Target, a VOC domain-containing protein: MPELQRFHLAMPVHDLAAARAFYGELLGCPEGRSADHWVDFDLFGHQFVAHLDTNHPGPAGLTNEVDGDAVPVPHFGVLLTPDAWAELAERLTAAGTSFVIEPHTRFVGEVGEQSTMFLHDPSGNALEFKAFADDAQVFAH
Starting design, a 93-residue minibinder: DDDDDDEDKRIQRRLRKIAKKIARTNYKLLIYVKRSGDTKKALRSRRGRRYMRALRRLIRLYRKLQRKAKKPSRFAFFVRRAIRRLRKYLKAL

Here is the predicted structure of the unmutated complex.
Amino acid sequence: MPELQRFHLAMPVHDLAAARAFYGELLGCPEGRSADHWVDFDLFGHQFVAHLDTNHPGPAGLTNEVDGDAVPVPHFGVLLTPDAWAELAERLTAAGTSFVIEPHTRFVGEVGEQSTMFLHDPSGNALEFKAFADDAQVFAH
Amino acid sequence: DDDDDDEDKRIQRRLRKIAKKIARTNYKLLIYVKRSGDTKKALRSRRGRRYMRALRRLIRLYRKLQRKAKKPSRFAFFVRRAIRRLRKYLKAL
């Protein structure tokens, strides 16, 4: 089968140690290369770079107000298999994570059944992890 | 009509709470077994048996309450994974 091309993303972070604790330890994403001002992570097969921004105002300075009703924009993340998504949801729930939108399934029992969760990293970047019960539904309409 | 909808909202809140307890217990059990390096030994230990009993009790409570609900819980994926792990671990014993 043809392999999916890897996505690459770099996002500003306020602190590399906090990024390592979040992406490396909490999310379980292995590190790649690093330097004084950046760290690569294997974000479920995609290259994510936490790039230190010494002028970063911190999480409170970058938060756009998002009520529990609204999806934060921008956000990034990965479409995971249902099993990988659910394991991550369990890990984050067990860790006491403060979610923007807690892990849940939408359209239960329907063709478009999907599970999603949103959280912030320590620098206020918004992440979404999503899974479709049926992978064929990723680009369905 | 309105009374039925309010009752189901209350049931859904309870299902959510139980499902999250199941998720936390299920994950802690997984990590405990993985760190032991020996599934049978971990599951036969006092802590392993405590996790298994807690998980079984929570799943029974969840199922009882779900039967009263009008709709499937949005958090049922936690419970399905826990049931799958219980079955796997019981077969390993």

The site was a helix on the target with an adjoining loop and strand. The target helix offered acids (D83, E87, E90), a greasy strip (W85, A86, A89, A94), and R91 and T93. Beyond it lay E102, P103, H104, T105, V108 and E113. The starting binder met this surface with helix 1, helix 4 and the loop leading into helix 4. Binder R16 and K20 paired with target E102, binder R81 and R84 reached the acids of the target helix, and binder F77 and F78 covered the greasy strip. All of this is computed: a structure prediction model supplied both the poses and the score behind each verdict, and nothing was assayed.

Variant 1 carried N26S, F75H and R84K. On helix 1, N26 had hydrogen-bonded to target E90; in the loop, F75 had packed against target E102, P103 and H104; on helix 4, R84 had formed a salt bridge with target D83. So, the N26S/F75H/R84K variant versus the starting design: the variant was predicted to bind better, by a plain margin, and became the current lead. The contacts did not explain it, since all three new side chains touched the target only lightly. Binder F78 did gain packing on target T93. One possibility is that polar H75 suited this partly exposed edge better than a greasy ring.

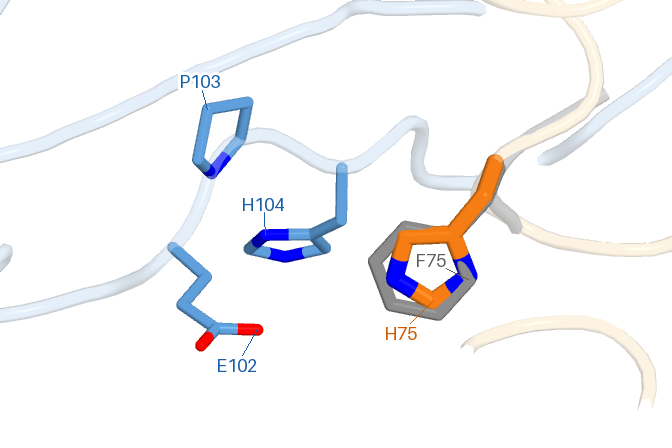
Close-up of F75H, old side chain gray and new one orange, with target E102, P103 and H104 in blue. In every panel, a dashed line is a polar contact in that particular model; the discussion ignores those that don't recur across predictions.

Variant 2 carried S26K, Y27G and R85H. S26 had only grazed target E90, Y27 had packed on target E90, R91 and A94 from helix 1, and R85 on helix 4 had held a salt bridge with target E90. Here the three substitutions together lowered predicted binding by a large margin, and the lead stayed. K26 did gain a salt bridge with target E90, but G27 and H85 made no steady contact with the target. Glycine has no side chain to replace a tyrosine ring, so the new charge pair probably could not make up the loss.

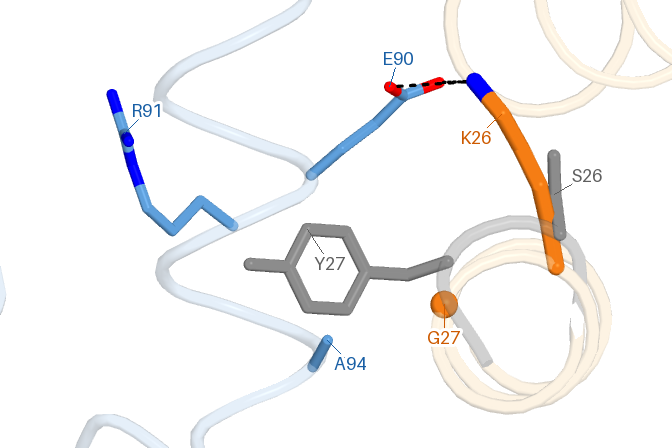
Close-up of Y27G and S26K, with target E90, R91 and A94.

Variant 3 carried R16Q, R74L and F78L. R16 had paired with target E102. R74, in the loop, had packed on target H104 while its backbone bonded to that of target T105. F78 had packed on target A89, E90 and T93. R16Q/R74L/F78L predicted binding outlook: negative, by a plain margin, so it was set aside. Q16 only brushed target E102, L74 kept its packing but not the backbone bond, and L78 lost target A89. Glutamine carries no charge to pair with an acid, which may be part of the cost.

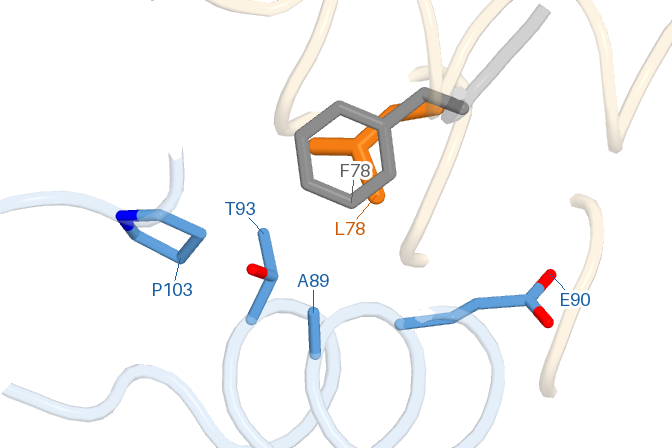
Close-up of F78L, with target A89, E90, T93 and P103.

Variant 4 carried A23P, F77Y and F78L. A23 sat in helix 1, lightly touching target E90 and T93. F77 had packed on target W85, P103 and H104, and F78 on target A89, E90 and T93. So, the A23P/F77Y/F78L variant versus the current lead: it was predicted to bind far worse, and the lead stood. The model could not place this binder reliably, so there were no new contacts to read. Proline fits poorly inside a helix, and that may have contributed, but the three effects cannot be separated.

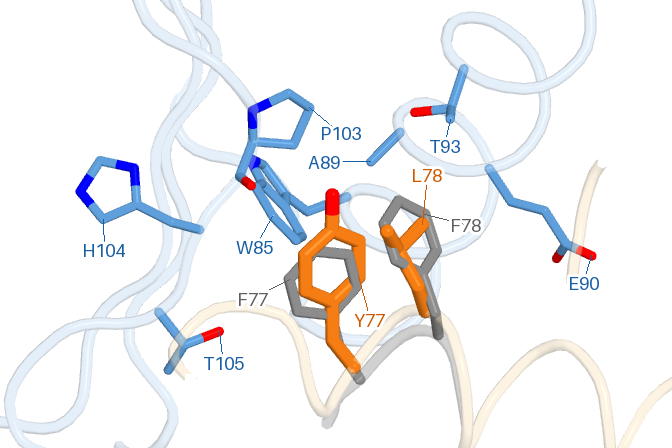
Close-up of F77Y and F78L, with target W85, A89, E90, T93, P103, H104 and T105.

Variant 5 carried P72Q, F77Q and F78L. P72, in the loop, had packed on target V108; F77 had covered target W85, P103 and H104; F78 had covered target A89, E90 and T93. Here the trio lowered predicted binding by a large margin, and it was not carried forward. Q72 still packed on target V108, but Q77 kept only target W85, and L78 lost target T93. A new salt bridge from binder R80 to target E113 did not rescue it. A polar amide is probably a poor stand-in for an aromatic ring on this greasy patch.

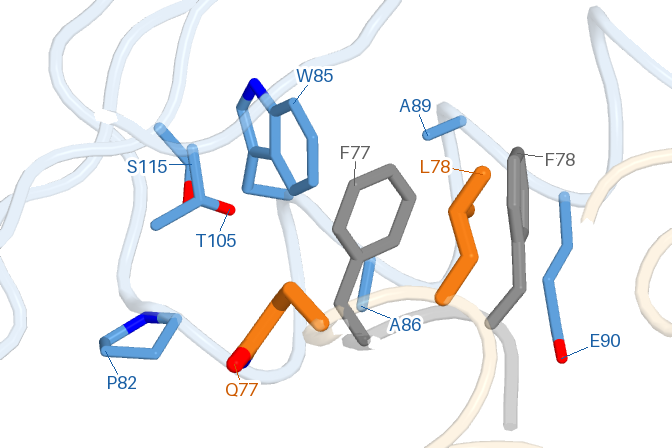
Close-up of F77Q and F78L, with target P82, W85, A86, A89, E90, T105 and S115.

Variant 6 carried Y27F, F78D and R81H. Y27 had packed on target E90, R91 and A94, and F78 on target A89, E90 and T93. R81, on helix 4, had bridged target D83, E87 and E90 and packed on target A86 and E87. Y27F/F78D/R81H predicted binding outlook: strongly negative, and the lead was kept. The pose was too uncertain to give contacts. An aspartate at 78 would bring negative charge towards target E90, a likely source of repulsion.

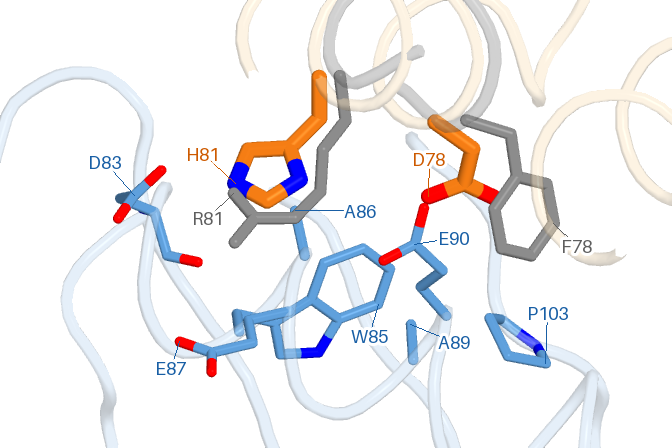
Close-up of R81H and F78D, the variant laid onto the earlier design's pose, with target D83, W85, A86, E87, A89, E90 and P103.

Variant 7 carried R24K, H75W and R85W. R24, on helix 1, had lightly touched target T93 and A94; H75 had lightly touched target P103 and H104; R85 had bridged target E90. So, the R24K/H75W/R85W variant versus the current lead: it was predicted to bind far worse and was dropped. K24 packed on target T93 and A94, W75 packed on target H104, and binder Y27 gained a hydrogen bond to target R91. W85 on the binder, however, had no steady target contact. Tryptophan cannot form a salt bridge, so the lost pairing with target E90 may have outweighed the gains.

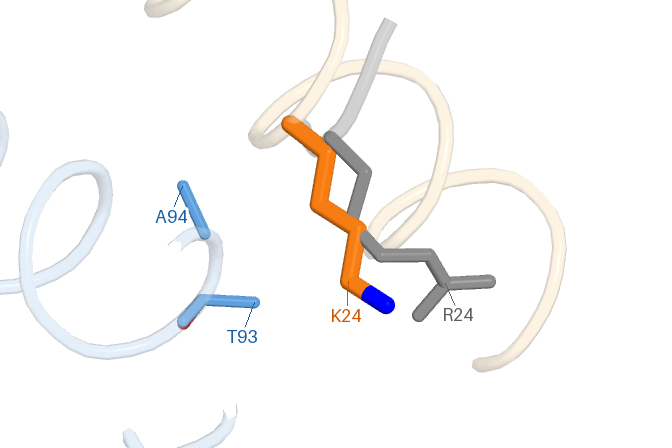
Close-up of R24K, with target T93 and A94.

Variant 8 carried R16K, Y27E and P72H. R16 had bridged target E102, Y27 had packed on target E90, R91 and A94, and P72 had packed on target V108. Here the three substitutions lowered predicted binding by a large margin, and the lead was unchanged. K16 kept the salt bridge with target E102, and H72 touched target V108 only lightly. E27 still packed on target R91 and A94 but sat close to target E90. Two like charges side by side probably hurt, even with target R91 nearby.

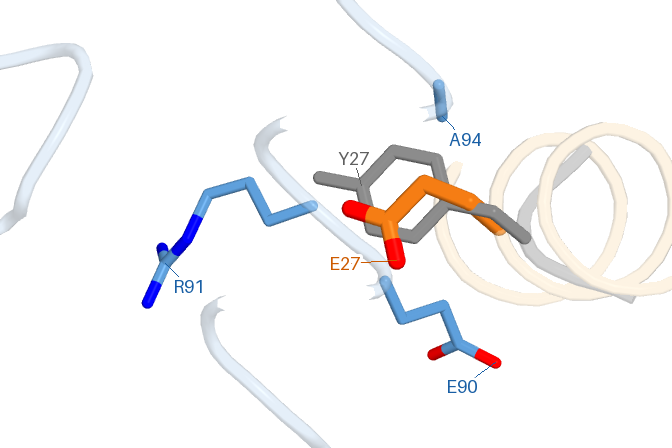
Close-up of Y27E, with target E90, R91 and A94.

Variant 9 carried Y27F, R81F and R85Y. Y27 had packed on target E90, R91 and A94; R81 had bridged target D83, E87 and E90; R85 had bridged target E90. Y27F/R81F/R85Y predicted binding outlook: strongly negative, and it was left behind. No reliable pose emerged, so the contacts could not explain the result. The set did remove two positive charges facing an acidic helix at once, a plausible burden.

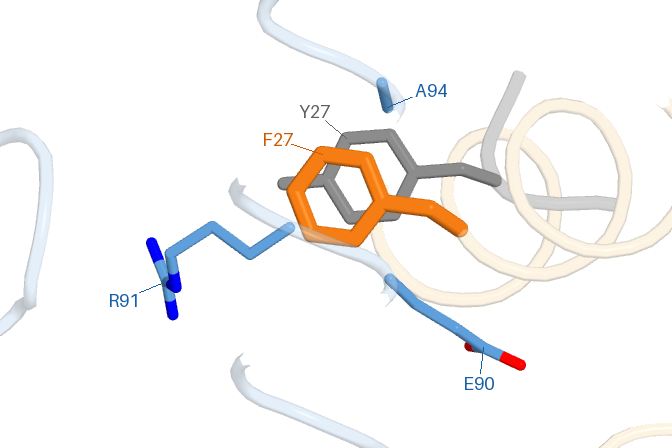
Close-up of Y27F, with target E90, R91 and A94.

Variant 10 carried R16N, K20T and R74A. R16 and K20, both on helix 1, had each bridged target E102; R74 had packed on target H104 and shared a backbone bond with target T105. So, the R16N/K20T/R74A variant versus the current lead: it was predicted to bind far worse, and the lead held. N16 lost the target altogether, T20 only grazed target T93, and A74 kept just the backbone bond. The side chain of binder H75 gained a hydrogen bond to the backbone of target P103. Target E102 was left without either positive partner, probably a real cost.

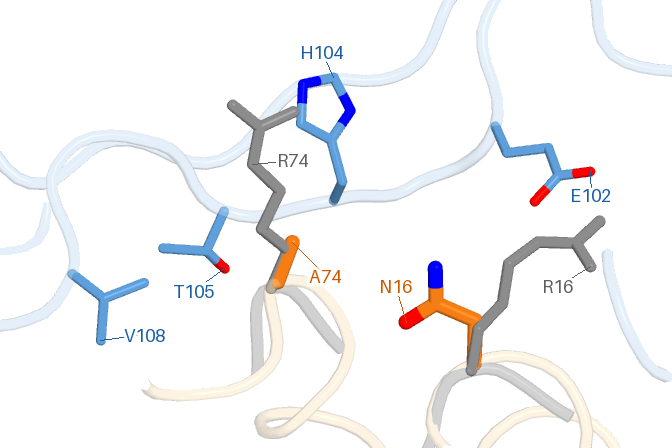
Close-up of R74A and R16N, with target E102, H104, T105 and V108.

Variant 11 carried R74L, F77R and F78L. R74 had packed on target H104, with its backbone bond to target T105; F77 had packed on target W85, P103 and H104; F78 had packed on target A89, E90 and T93. Here the set lowered predicted binding by a large margin, and it was not adopted. L74 kept both of its contacts. R77 packed on target W85 and A86, bridged target E113 and hydrogen-bonded to target S115, but left target P103 and H104. The new polar contacts probably did not repay the lost aromatic cover.

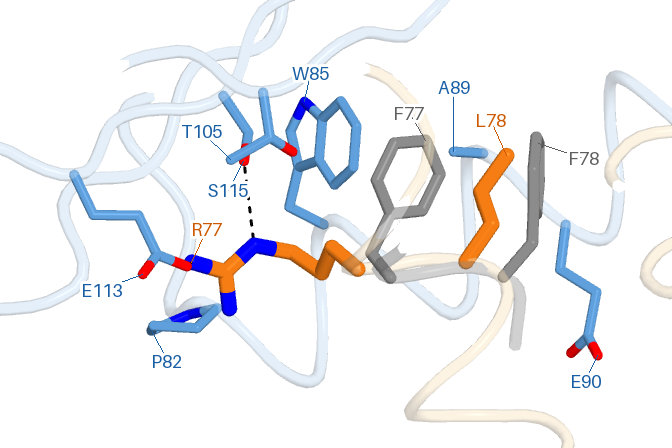
Close-up of F77R and F78L, with target P82, W85, A89, E90, T105, E113 and S115.

Variant 12 carried L30F, Y32N and R81F. L30 and Y32, on helix 1, had no steady target contact, while R81 had bridged target D83, E87 and E90 and packed on target A86 and E87. L30F/Y32N/R81F predicted binding outlook: positive, by a plain margin, and this became the current lead. F81 packed across target D83, A86, E87 and E90, F30 lightly touched target E87, and N32 stayed clear. A broad ring may have traded charge pairs for cover, but the same R81F had failed in other company, so it cannot take the credit alone.

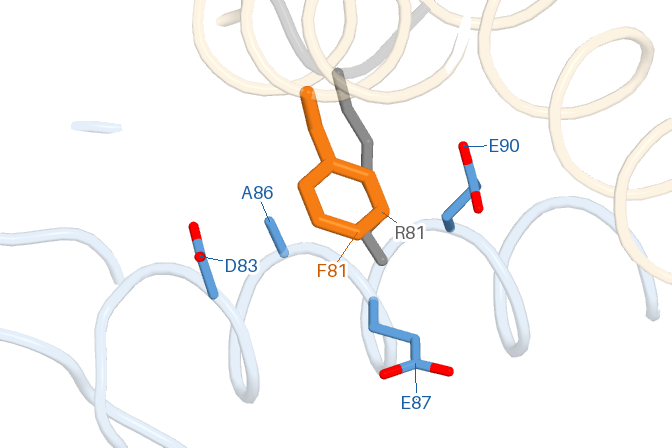
Close-up of R81F, with target D83, A86, E87 and E90.

Variant 13 carried K9R and S36I on helix 1 and M52W on helix 3. None of the three old residues had steady contact with the target. So, the K9R/S36I/M52W variant versus the current lead: the two were predicted to bind about the same, and the lead was kept. The new side chains did not reach the target either, which fits the flat result.

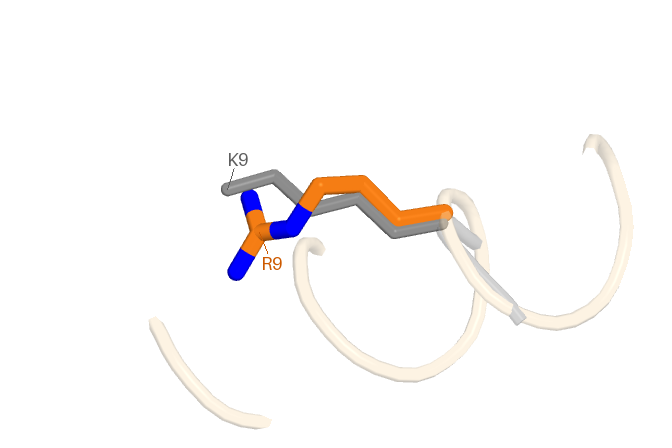
Close-up of K9R, with no target residue near enough to be drawn.

Variant 14 carried R74L, H75Q and F81N. R74 now hydrogen-bonded to target H104 as well as packing on it, and kept its backbone bond to target T105. H75 lightly touched target P103 and H104, and F81 packed on target D83, A86, E87 and E90. Here the trio lowered predicted binding by a large margin, and the lead stood. L74 kept only the backbone bond, Q75 touched as lightly as before, and N81 held target A86 plus a hydrogen bond to target E90. Asparagine is small, and probably covered too little of the helix.

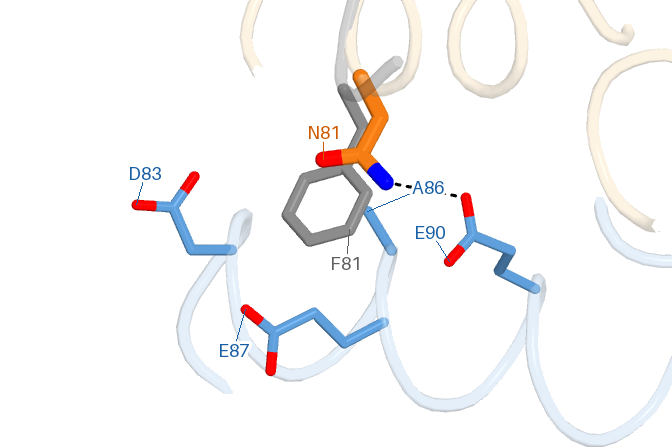
Close-up of F81N, with target D83, A86, E87 and E90.

Variant 15 carried S73T, R74A and F77A. S73 had lightly touched target V108, R74 had gripped target H104 and T105, and F77 had packed on target W85, P103 and H104. S73T/R74A/F77A predicted binding outlook: strongly negative, and it went no further. T73 behaved like S73, A74 kept only the backbone bond, and A77 merely skimmed target W85, T105 and S115. Binder A76 gained packing on target V108. Alanine is too small to fill the space of a phenylalanine, the likeliest weakness here.

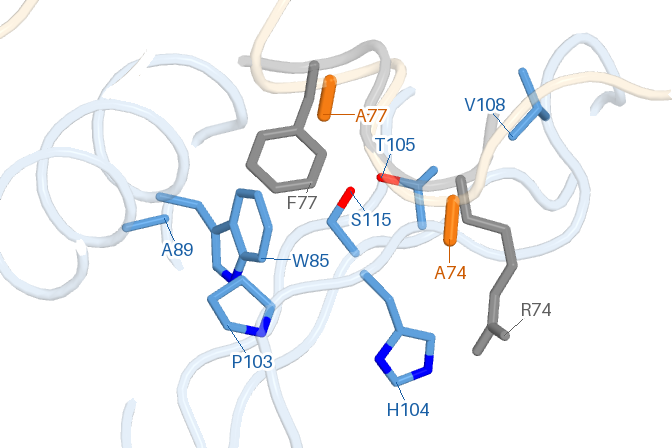
Close-up of F77A and R74A, with target W85, A89, P103, H104, T105, V108 and S115.

Variant 16 carried S26A, F81I and R85Y. S26 had hydrogen-bonded to target E90, F81 had packed on target D83, A86, E87 and E90, and R85 had bridged target E90. So, the S26A/F81I/R85Y variant versus the current lead: it was predicted to bind far worse, and the lead remained. The model gave no dependable pose. S26A and R85Y both removed polar partners of target E90, which may have left that acid poorly satisfied.

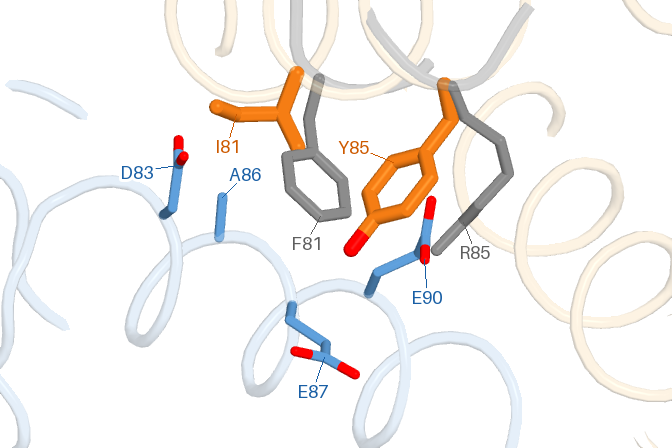
Close-up of F81I and R85Y, the variant laid onto the earlier design's pose, with target D83, A86, E87 and E90.

Variant 17 carried A23P, F30L and S73T. A23 had packed on target E90, F30 had lightly touched target E87, and S73 had lightly touched target V108. Here the three substitutions lowered predicted binding by a large margin, and the lead was kept. P23 packed on target E90 and T93, and L30 and T73 still made light contact. Elsewhere, binder R16 lost its salt bridge with target E102 and binder K20 its packing on target T93. Proline may have disturbed helix 1, which carries both.

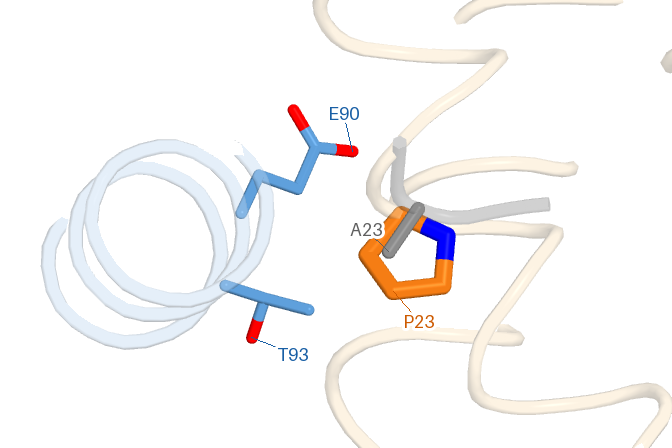
Close-up of A23P, with target E90 and T93.

Variant 18 carried K17R, A23G and A42G. K17, on helix 1, and A42, on helix 2, had no steady target contact; A23 had packed on target E90. K17R/A23G/A42G predicted binding outlook: positive, by a plain margin, and it became the current lead. R17 and G42 stayed off the target, and G23 only grazed target E90. Binder F77 gained packing on target A89. The contacts gave little explanation; the smaller residue at 23 may simply have eased the fit.

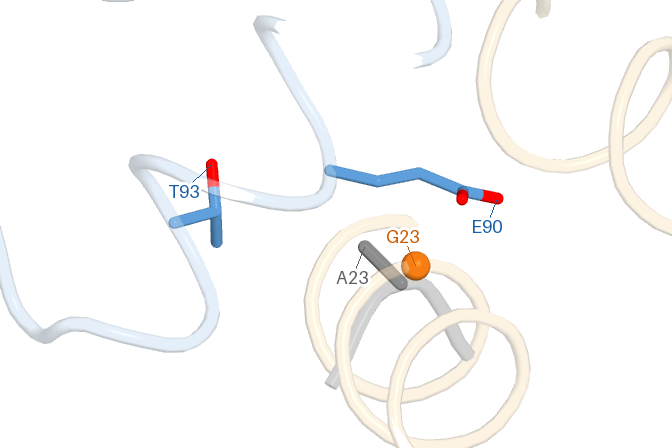
Close-up of A23G, with target E90 and T93.

Variant 19 carried F30Y, P72I and F77L. F30 had lightly touched target E87, P72 had packed on target V108, and F77 had packed on target W85, A89, P103 and H104. So, the F30Y/P72I/F77L variant versus the current lead: it was predicted to bind far worse and was not carried forward. Y30 and I72 kept their contacts, but L77 held only target W85 and H104. Leucine is greasy yet lacks the flat ring, and that probably mattered.

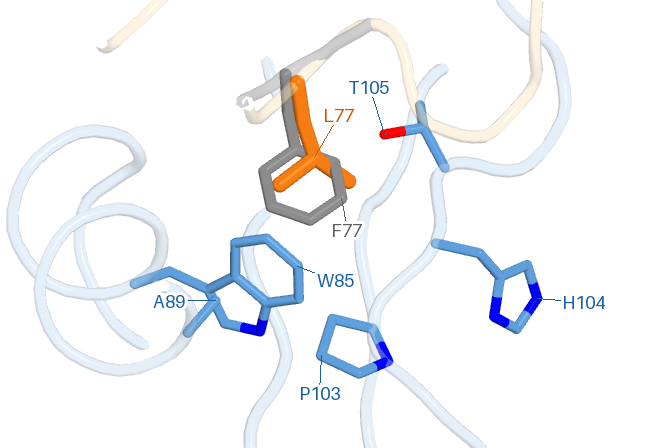
Close-up of F77L, with target W85, A89, P103, H104 and T105.

The best design overall was therefore the one set by K17R, A23G and A42G, on top of N26S, F75H, R84K, L30F, Y32N and R81F. It was predicted to bind far better than the starting design.

Final design: DDDDDDEDKRIQRRLRRIAKKIGRTSYKLFINVKRSGDTKKGLRSRRGRRYMRALRRLIRLYRKLQRKAKKPSRHAFFVRFAIKRLRKYLKAL

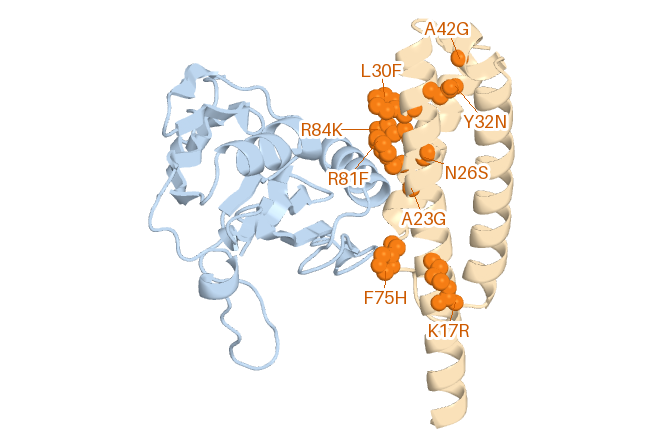
The whole final complex, target pale blue and binder pale orange, with side chains that differ from the start as orange spheres.

The predictions favor a binder that sets aromatic rings on the target's greasy strip and positive charges around its acids. Binder position 77 wants phenylalanine against target W85, A89, P103 and H104: Y, Q, R, A and L all came in variants that fell far behind, though never alone. Position 78 also favors phenylalanine, with L and D appearing only in losing sets. Position 27 favors tyrosine beside target E90, R91 and A94; G, E and F all accompanied large losses.

For charge, keep R16 and K20 near target E102, and R85 on target E90. K16 held its salt bridge in a losing set, so that swap remains unsettled. R74 is best kept for target H104, and P72 for target V108. Position 81 is subtler: F rose in one set and sank in another, while H, N and I only sank. Small or light-touch residues were accepted at 23, 26 and 75, as G, S and H. Avoid proline at 23, acids facing target E90, and small or polar replacements for F77. Since the substitutions came in threes, these are leanings, not proofs.